Interviewer: The target is the uncharacterized protein MSMEG_5790/MSMEI_5637 from Mycolicibacterium smegmatis: MPAGVDLEKETVITGRVVDGSGQAVGGAFVRLLDGSDEFTAEVVASATGDFRFFAAPGTWTVRALSSAGNGNVTVAPTGAGIHEVDVKVA

The starting antibody Fv, with its heavy chain (HC) and light chain (LC) each numbered sequentially, is: VH: EVQLVQSGAEVKKPGSSVKVSCKASGGIFSLYIISWVRQAPGQGLEWMGVIIVRIDTADYAQKFQGRVTITADESTSTAYMELSSLRSEDTAVYYCARKLPLSSENNERYWGQGTLVTVSS VL: NFMLTQPHSVSESPGKTVTISCTRSSGSINRLLLQWYQQRPGSAPTTVIYRGSNRPSGVPDRFSGSIDSSSNSASLTISGLKTEDEADYYCQSQSGKDYALVFGGGTKLTVL

The predicted pose of the binder on its target:
């Protein structure tokens, strides 16, 4: 758990970017898009494919663009805590 | 200091191709997102395409799809734009312009000096 | 997907203030995706505003940027106008889904 994160108040979307075989894909550009597909945030996934966003509860799309292809996934946190979702790229 | 230095002006005949280089310095090239933008005489700025260096992935404006190829060479910190099947309407100044990912707060775009490509018979 | 509309030209006297608008046609204007460029005759563009309101190092504080969500527009404001500010000004945004850029048509600023 990262320092300074209050999981009783914070909504965290986290996961890994993975390829078709389930292997982690490092260095992907990962965007958080809101319910209208509008840009909210972008991070670069770690060497092990990890990403994290802080976002309000609601419906979000996590979109990854990588050397192994692209992909997206919808996640809809209803409240505080950690919400894990992997993004498969191809 | 971030700098983008482009190759020199070119005069081309219709039907030929041109390849413009854009050498970057003063930063971490693998983090760059480099767009190519052209400006015909007396006209505005027109986006042609982009390369995302870290993932070696290019995307192109629909108007140029099939005629433009954008690449990057990390070993020389250089991006390239090649435009084929040139026509007189392709006469323009061609710019490379880089920014850092949107995750960076300091993602102001830096522009190369421009490369004049003149297409004439 | 969307267009950015700017006035074709604006003019104002030295020492005065001018505002150049940039209106997005569809979808919500997004400060984080918005930049402004100055282009003097014969020169490459240079960035004067990024992320809607931030100034790069070296850009005078008389240049400012803002967003008006109700009119779906961005504005570049230049106060204390100087003759050296005479240039073309472009706003630029991008799609939230990819890296495609959209430029406004440009505004010629004349300082009389």
């Amino acid at each position: 758990m990262p320092a300074g994160v209050d999981l009783e108040k914070e909504t965290v979307i986290t996961g890994r970017v993975v390829d078709g075989s389930g292997q982690a894909v490092g260095g992907a550009f990962v965007r958080l898009l809101d319910g209208s597909d509008e840009f909210t945030a972008e991070v670069v996934a770690s060497a092990t494919g990890d990403f994290r966003f802080f976002a309000a509860p609601g419906t979000w799309t996590v979109r990854a663009l990588s050397s192994a292809g692209n992909g997206n996934v919808t996640v809809a946190p209803t409240g505080a805590g950690i919400h894990e979702v992997d993004v498969k790229v191809a | 200091e971030v700098q983008l230095v482009q190759s020199g002006a070119e005069v081309k005949k219709p039907g030929s191709s041109v390849k413009v280089s854009c050498k970057a310095s003063g930063g971490i090239f693998s983090l760059y997102i480099i767009s190519w933008v052209r400006q015909a005489p007396g006209q505005g700025l027109e986006w042609m395409g982009v390369i995302i260096v870290r993932i070696d992935t290019a995307d192109y404006a629909q108007k140029f799809q099939g005629r433009v190829t954008i690449t990057a060479d990390e070993s020389t910190s250089t991006a390239y734009m090649e435009l084929s099947s040139l026509r007189s309407e392709d006469t323009a100044v061609y710019y490379c312009a880089r920014k850092l990912p949107l995750s960076s707060e300091n993602n102001e775009r830096y522009w190369g000096q421009g490369t004049l490509v003149t297409v004439s018979s | 997907n969307f267009m950015l509309t700017q006035p074709h030209s604006v003019s104002e006297s030295p020492g005065k203030t001018v505002t150049i608008s940039c209106t997005r046609s569809s979808g919500s204007i997004n400060r984080l995706l918005l930049q402004w460029y100055q282009q003097r005759p014969g020169s490459a563009p240079t960035t004067v505003i990024y992320r809607g309101s931030n100034r790069p190092s070296g850009v005078p504080d008389r240049f400012s940027g803002s967003i008006d969500s109700s009119s779906n527009s961005a504005s570049l404001t230049i106060s204390g106008l100087k003759t050296e500010d005479e240039a073309d000004y472009y706003c630029q945004s991008q799609s939230g889904k990819d890296y495609a850029l959209v430029f406004g048509g440009g505004t010629k600023l004349t300082v009389l």

Designer: All structures and mutation effects here come from computation, with no experimental measurement.

Interviewer: What happens with HC I55L + LC L33V + LC D98W?

Designer: The modelled interface deteriorates, so the starting design remains the baseline. There, HC Ile55 in CDR-H2 rests against target Leu65, Ser66 and Ser67, LC Leu33 in CDR-L1 meets target Phe39, and LC Asp98 in CDR-L3 makes a backbone hydrogen bond to target Arg31. The candidate cannot be placed reliably on the target, so its contacts are unknown and no single mutation can be blamed.

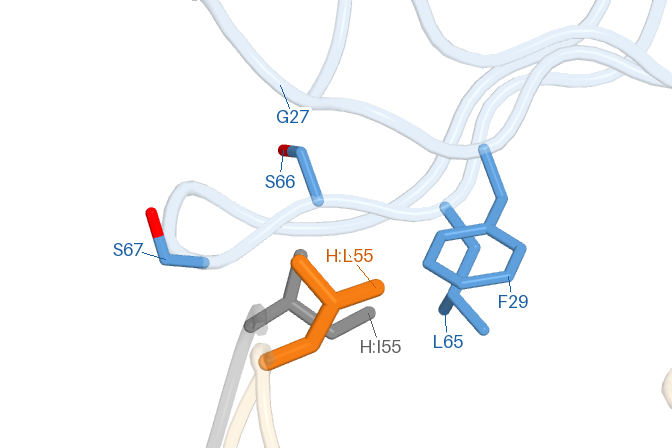
HC I55L is shown with the old side chain in gray, the new one in orange, and target residues including Leu65, Ser66 and Ser67 in blue. Throughout, dashed lines are the polar contacts of just the one model drawn; a bond that most other predictions lack is treated as absent in the text.

Interviewer: What about LC G96S, in CDR-L3?

Designer: It gives a large predicted gain and becomes the baseline. Glycine offers only a backbone hydrogen bond to target Arg31. Serine keeps that, fits against target Glu38 and Phe39, and hydrogen-bonds to Glu38 and the Phe39 backbone. Its small hydroxyl side chain seems well matched to this target loop. Elsewhere, HC Ile55 gains contact with target Phe29, and HC Ser103 with target Glu42.

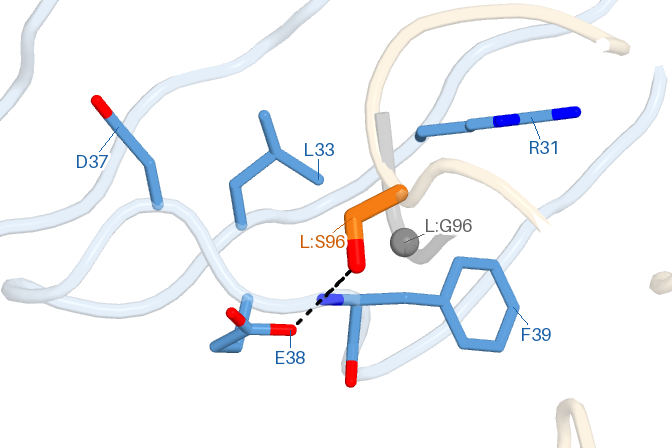
LC G96S is shown with target Arg31, Glu38 and Phe39.

Interviewer: How does HC D56G + HC K99R + LC S28T compare?

Designer: The modelled interface improves slightly, and all three are carried forward. HC position 56 has no stable target contact either way, and LC Thr28 only grazes target Glu38, as serine does. HC Arg99 in CDR-H3 brings a positive charge near target Arg31, while LC Ser95 loses its backbone hydrogen bond to that residue. These contacts do not explain the gain.

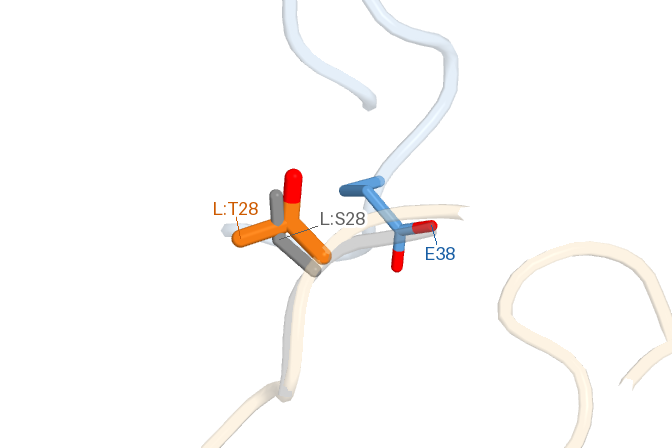
LC S28T is shown beside target Glu38.

Interviewer: And LC Q94M + LC S95E + LC D98S, all in CDR-L3?

Designer: The prediction is about level, so the baseline stays. LC positions 94 and 95 only brush target Arg31 before and after, and the new glutamate forms no salt bridge. LC Ser98 keeps the aspartate's backbone hydrogen bond to target Arg31, which suggests that this bond needs no acidic side chain.

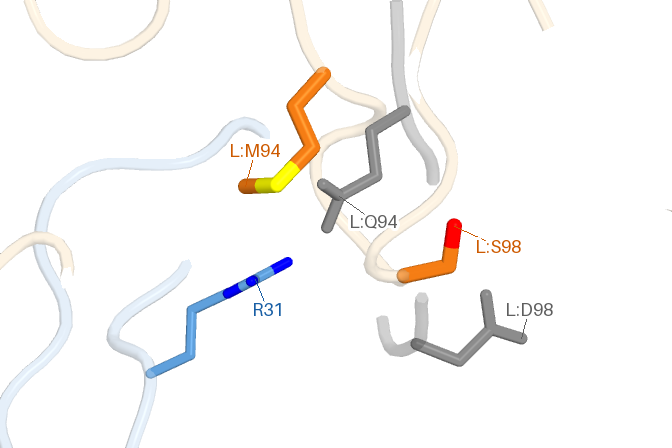
LC D98S and LC Q94M appear with target Arg31.

Interviewer: What comes of LC L32D + LC Q94M + LC S95E?

Designer: There is little predicted change, and the baseline is kept. Aspartate at LC position 32 in CDR-L1 gives up the leucine's contact with target Phe39, while LC Met94 now reaches that ring. One hydrophobic contact could be replacing another, or the leucine may simply matter little. LC Glu95 stays at the fringe of target Arg31.

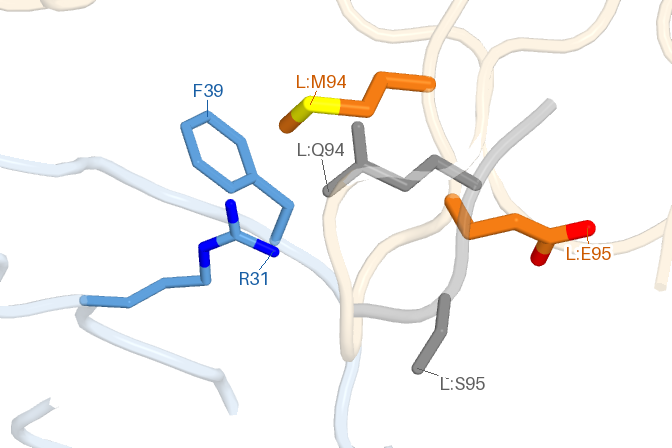
LC Q94M and LC S95E are drawn with target Arg31 and Phe39.

Interviewer: What does LC Q94M do alone?

Designer: It leaves the modelled interface about as good as before and is not adopted. Glutamine skims target Arg31, and methionine has no lasting target contact. LC Ser95 regains its backbone bond to target Arg31, while HC Ser103 loses its packing and backbone bond with target Glu42, so the shifts may cancel.

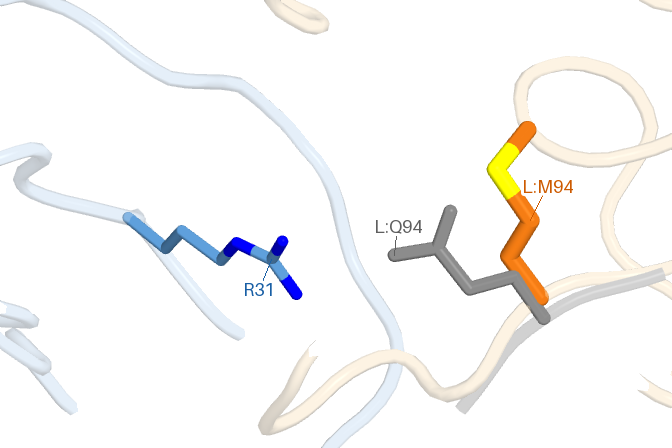
LC Q94M is shown near target Arg31.

Interviewer: How about HC I52L, in CDR-H2?

Designer: That is a predicted loss, so the baseline stands. Both isomers lie against target Phe29, but leucine branches farther from the backbone and may nudge its neighbours. HC Arg54 trades a hydrogen bond to the target Gly27 backbone for packing against target Gly27 and Val44, and HC Ser103 lets go of target Glu42. The cost may lie in those surroundings, although the Ser103 contacts also vanish harmlessly with LC Q94M.

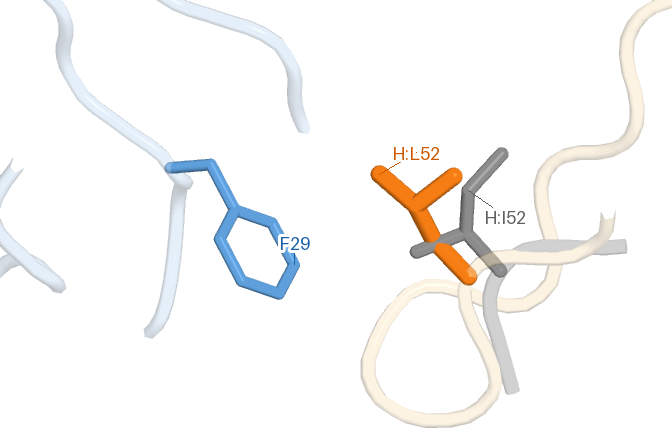
HC I52L is shown beside target Phe29.

Interviewer: And the combination HC Y32F + HC I52L + LC Q94M?

Designer: The modelled interface deteriorates, and the candidate is dropped. HC position 32 in CDR-H1 makes no persistent target contact with or without its hydroxyl. HC Leu52 still meets target Phe29, and LC Met94 only grazes target Arg31. The result resembles HC I52L alone, with no sign that the other mutations rescue it.

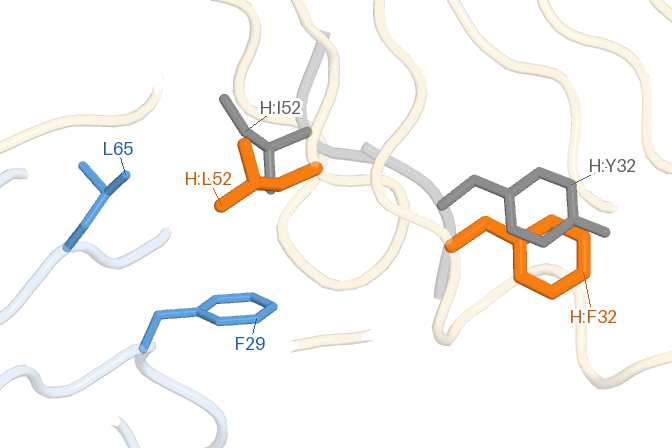
HC I52L and HC Y32F appear with target Phe29 and Leu65.

Interviewer: Where does HC E105P + LC Q94M + LC S95E land?

Designer: It brings a large predicted loss, and the baseline is unchanged. Neither residue at HC position 105 holds onto the target. LC Met94 remains marginal, and LC Glu95 gains a backbone bond to target Arg31, but HC Arg54 and HC Ser103 lose their hydrogen bonds to target Gly27 and Glu42. The LC pair is tolerated in other candidates, so proline restricting the CDR-H3 backbone is a plausible cause, though it is not tested alone.

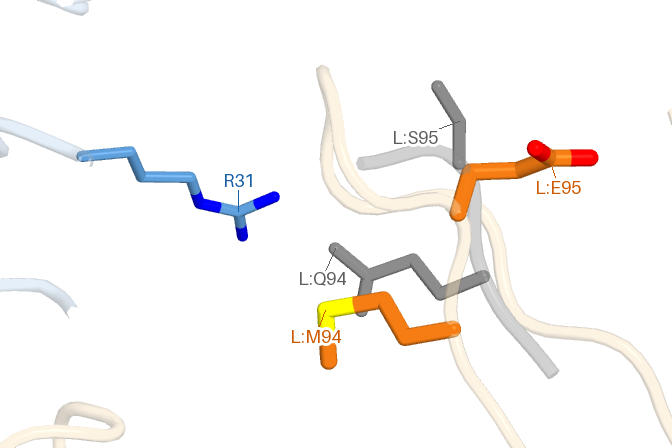
LC S95E and LC Q94M are drawn with target Arg31.

Interviewer: What is the effect of LC Y99Q, in CDR-L3?

Designer: A predicted loss, so tyrosine stays. Its ring rests on target Leu65, whereas glutamine makes only glancing contact with target Leu65 and Arg31. A flexible polar amide probably cannot cover this patch as a broad aromatic ring does. HC Ile52 and HC Ile55 pick up contact with target Leu65, evidently without making up the difference.

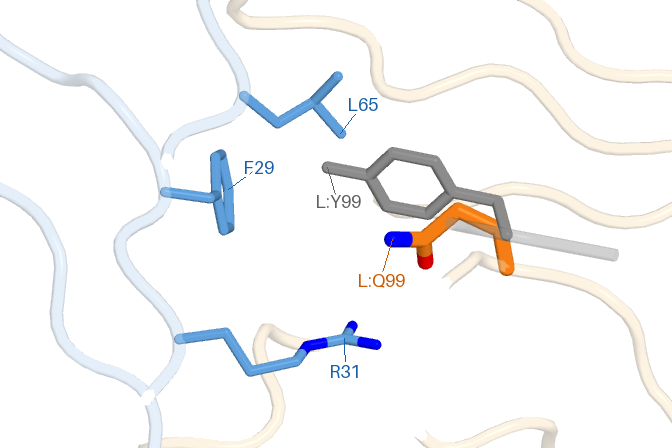
LC Y99Q is shown with target Phe29, Arg31 and Leu65.

Interviewer: How does HC I52L + HC T57V + LC Q94M fare?

Designer: The modelled interface improves slightly, making this the baseline. HC Thr57 in CDR-H2 hardly reaches target Ser66 and Ser67, while valine, similar in size but nonpolar, settles against target Leu65. HC Leu52 stays on target Phe29, and LC Met94 remains peripheral to target Arg31. Since HC I52L alone is unfavorable and LC Q94M alone is neutral, valine's hydrophobic contact is a plausible explanation, but the gain is only established for the three together.

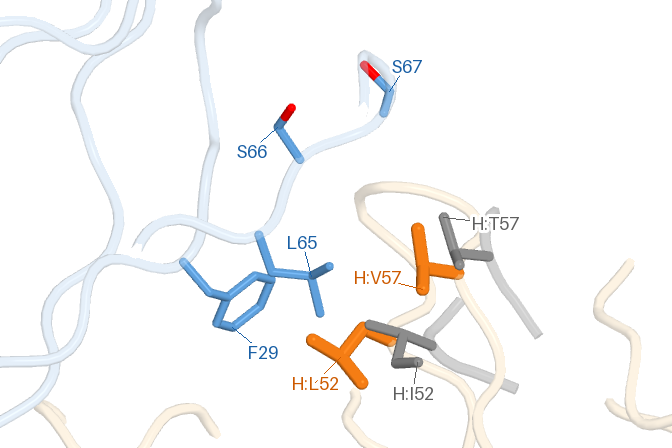
HC I52L and HC T57V appear with target Phe29, Leu65, Ser66 and Ser67.

Interviewer: What about HC I55W + LC N30H + LC S96W?

Designer: The modelled interface deteriorates sharply, and none is kept. In the baseline, HC Ile55 sits among target Phe29, Leu65, Ser66 and Ser67, while LC Asn30 in CDR-L1 and LC Ser96 both hydrogen-bond to the target Phe39 backbone. No trustworthy arrangement emerges for the candidate. Bulky tryptophans may overcrowd these sites, but their effects cannot be separated from the histidine's.

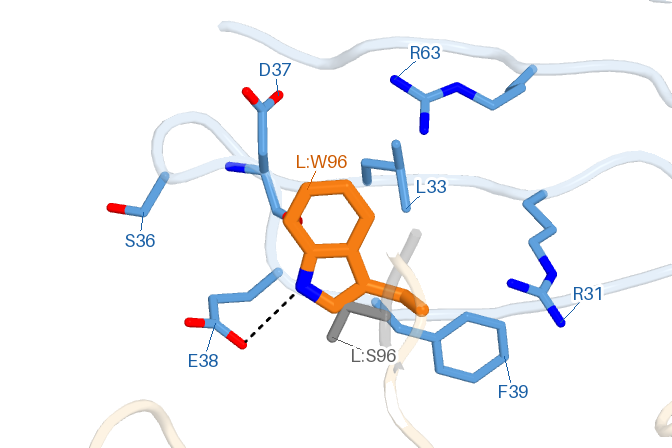
LC S96W is shown with target residues including Arg31, Glu38 and Phe39.

Interviewer: And HC L102V + LC S95Y + LC D98Q?

Designer: This candidate shows a predicted loss and is set aside. HC Leu102 in CDR-H3 lies against target Phe39 and Glu42. The shorter valine keeps the first contact but swaps the second for a backbone hydrogen bond. Both LC positions retain their backbone bonds to target Arg31. HC Pro101 leaves target Phe29 and Val44, which may outweigh a new salt bridge from HC Arg99 to target Glu42, though the responsible mutation is unclear.

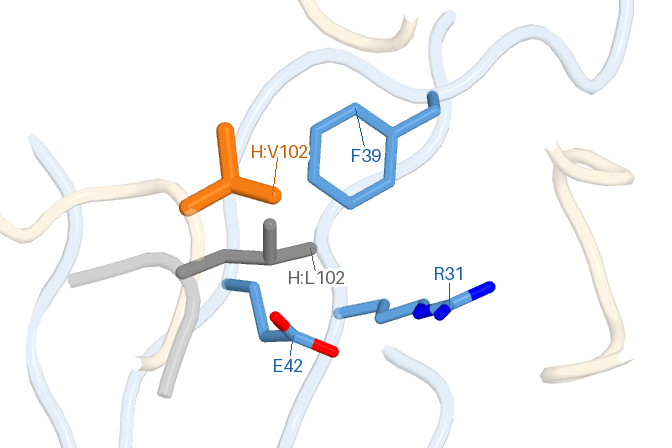
HC L102V is drawn with target Arg31, Phe39 and Glu42.

Interviewer: What happens with LC T28S + LC L32D + LC M94I?

Designer: The prediction hardly moves, and the baseline holds. LC position 28 still skims target Glu38, and LC Ile94 loses the methionine's faint contact with target Arg31. LC Asp32 again gives up target Phe39, here with no replacement from position 94. That suggests the LC Leu32 contact is dispensable.

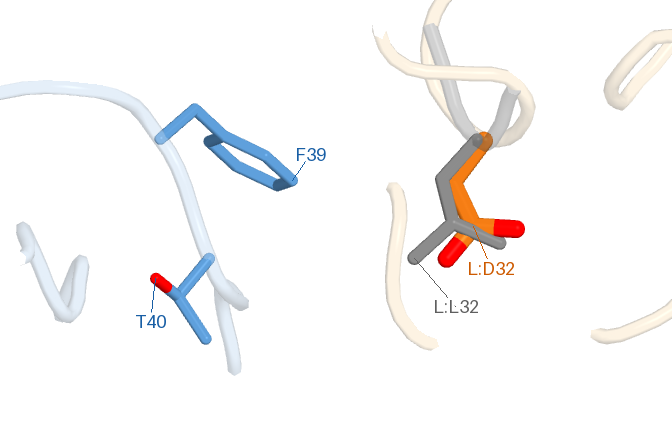
LC L32D is shown near target Phe39 and Thr40.

Interviewer: What does LC S96E do?

Designer: It causes a large predicted loss, so serine stays. Glutamate preserves the packing and the bonds involving backbone atoms, but loses serine's hydrogen bond to target Glu38. It replaces a hydrogen-bond donor with a negative charge beside an acidic loop, so repulsion is a likely cause. The salt bridge between LC Arg24 and target Glu38 also disappears, and new bonds from LC Thr28 to that glutamate do not compensate.

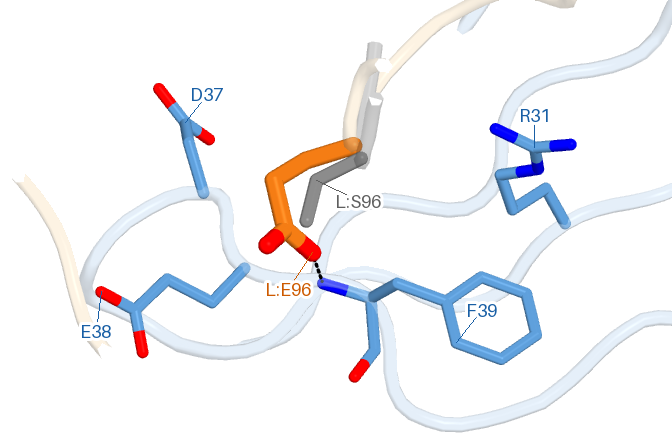
LC S96E appears with target Arg31, Asp37, Glu38 and Phe39.

Interviewer: How does HC L52I + LC T28S + LC D98S compare?

Designer: It is predicted to be about equal, so the baseline remains. HC Ile52 keeps the contact with target Phe29, LC Ser28 still brushes target Glu38, and LC Ser98 preserves the backbone bond to target Arg31. Isoleucine's earlier advantage over leucine does not show in this combination, so it may depend on the surrounding residues.

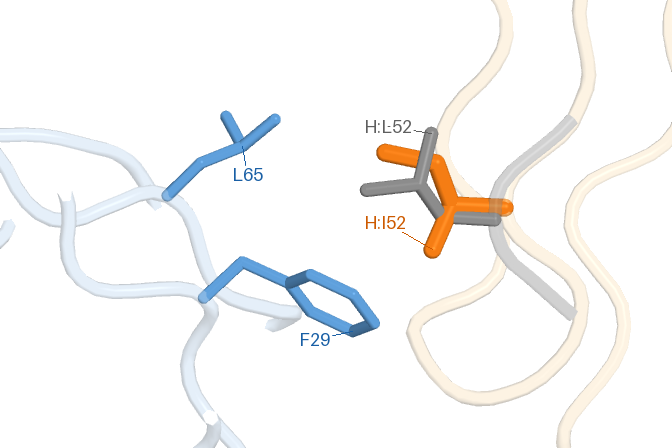
HC L52I is drawn with target Phe29 and Leu65.

Interviewer: Which candidate is best overall?

Designer: The one carrying HC I52L + HC D56G + HC T57V + HC K99R + LC S28T + LC Q94M + LC G96S. Its interface is confidently modelled, with a large predicted gain over the start. Its sequence is: VH: EVQLVQSGAEVKKPGSSVKVSCKASGGIFSLYIISWVRQAPGQGLEWMGVILVRIGVADYAQKFQGRVTITADESTSTAYMELSSLRSEDTAVYYCARRLPLSSENNERYWGQGTLVTVSS VL: NFMLTQPHSVSESPGKTVTISCTRSSGTINRLLLQWYQQRPGSAPTTVIYRGSNRPSGVPDRFSGSIDSSSNSASLTISGLKTEDEADYYCQSMSSKDYALVFGGGTKLTVL

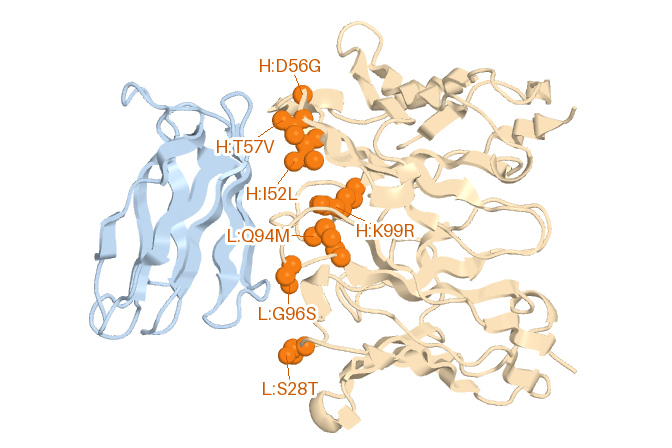
The whole complex shows the target in pale blue, the binder in pale orange, and side chains that differ from the start as orange spheres.

Interviewer: What does this target want from a binder?

Designer: The predictions most clearly favor a small hydrogen-bond donor, serine, at LC position 96, facing target Glu38 and Phe39. LC Arg24, Asn30 and Leu33 meet the same loop with a salt bridge, a hydrogen bond and hydrophobic packing. CDR-L3 holds target Arg31 largely through its backbone, which leaves some freedom of side chain at LC positions 95 and 98. LC positions 28, 32 and 94 also look tolerant.

Over target Phe29, Val44 and Leu65, the predictions favor nonpolar cover: leucine or isoleucine at HC position 52, with HC Ile33, Ile55, Val57 and Pro101, and the aromatic ring of LC Tyr99. HC Leu102 extends that cover to target Phe39 and Glu42.

They disfavor glutamate at LC position 96 and glutamine at LC position 99. With less certainty, because those mutations come in groups, they also argue against tryptophan at HC position 55 or LC positions 96 and 98, a shorter side chain at HC position 102, and proline at HC position 105.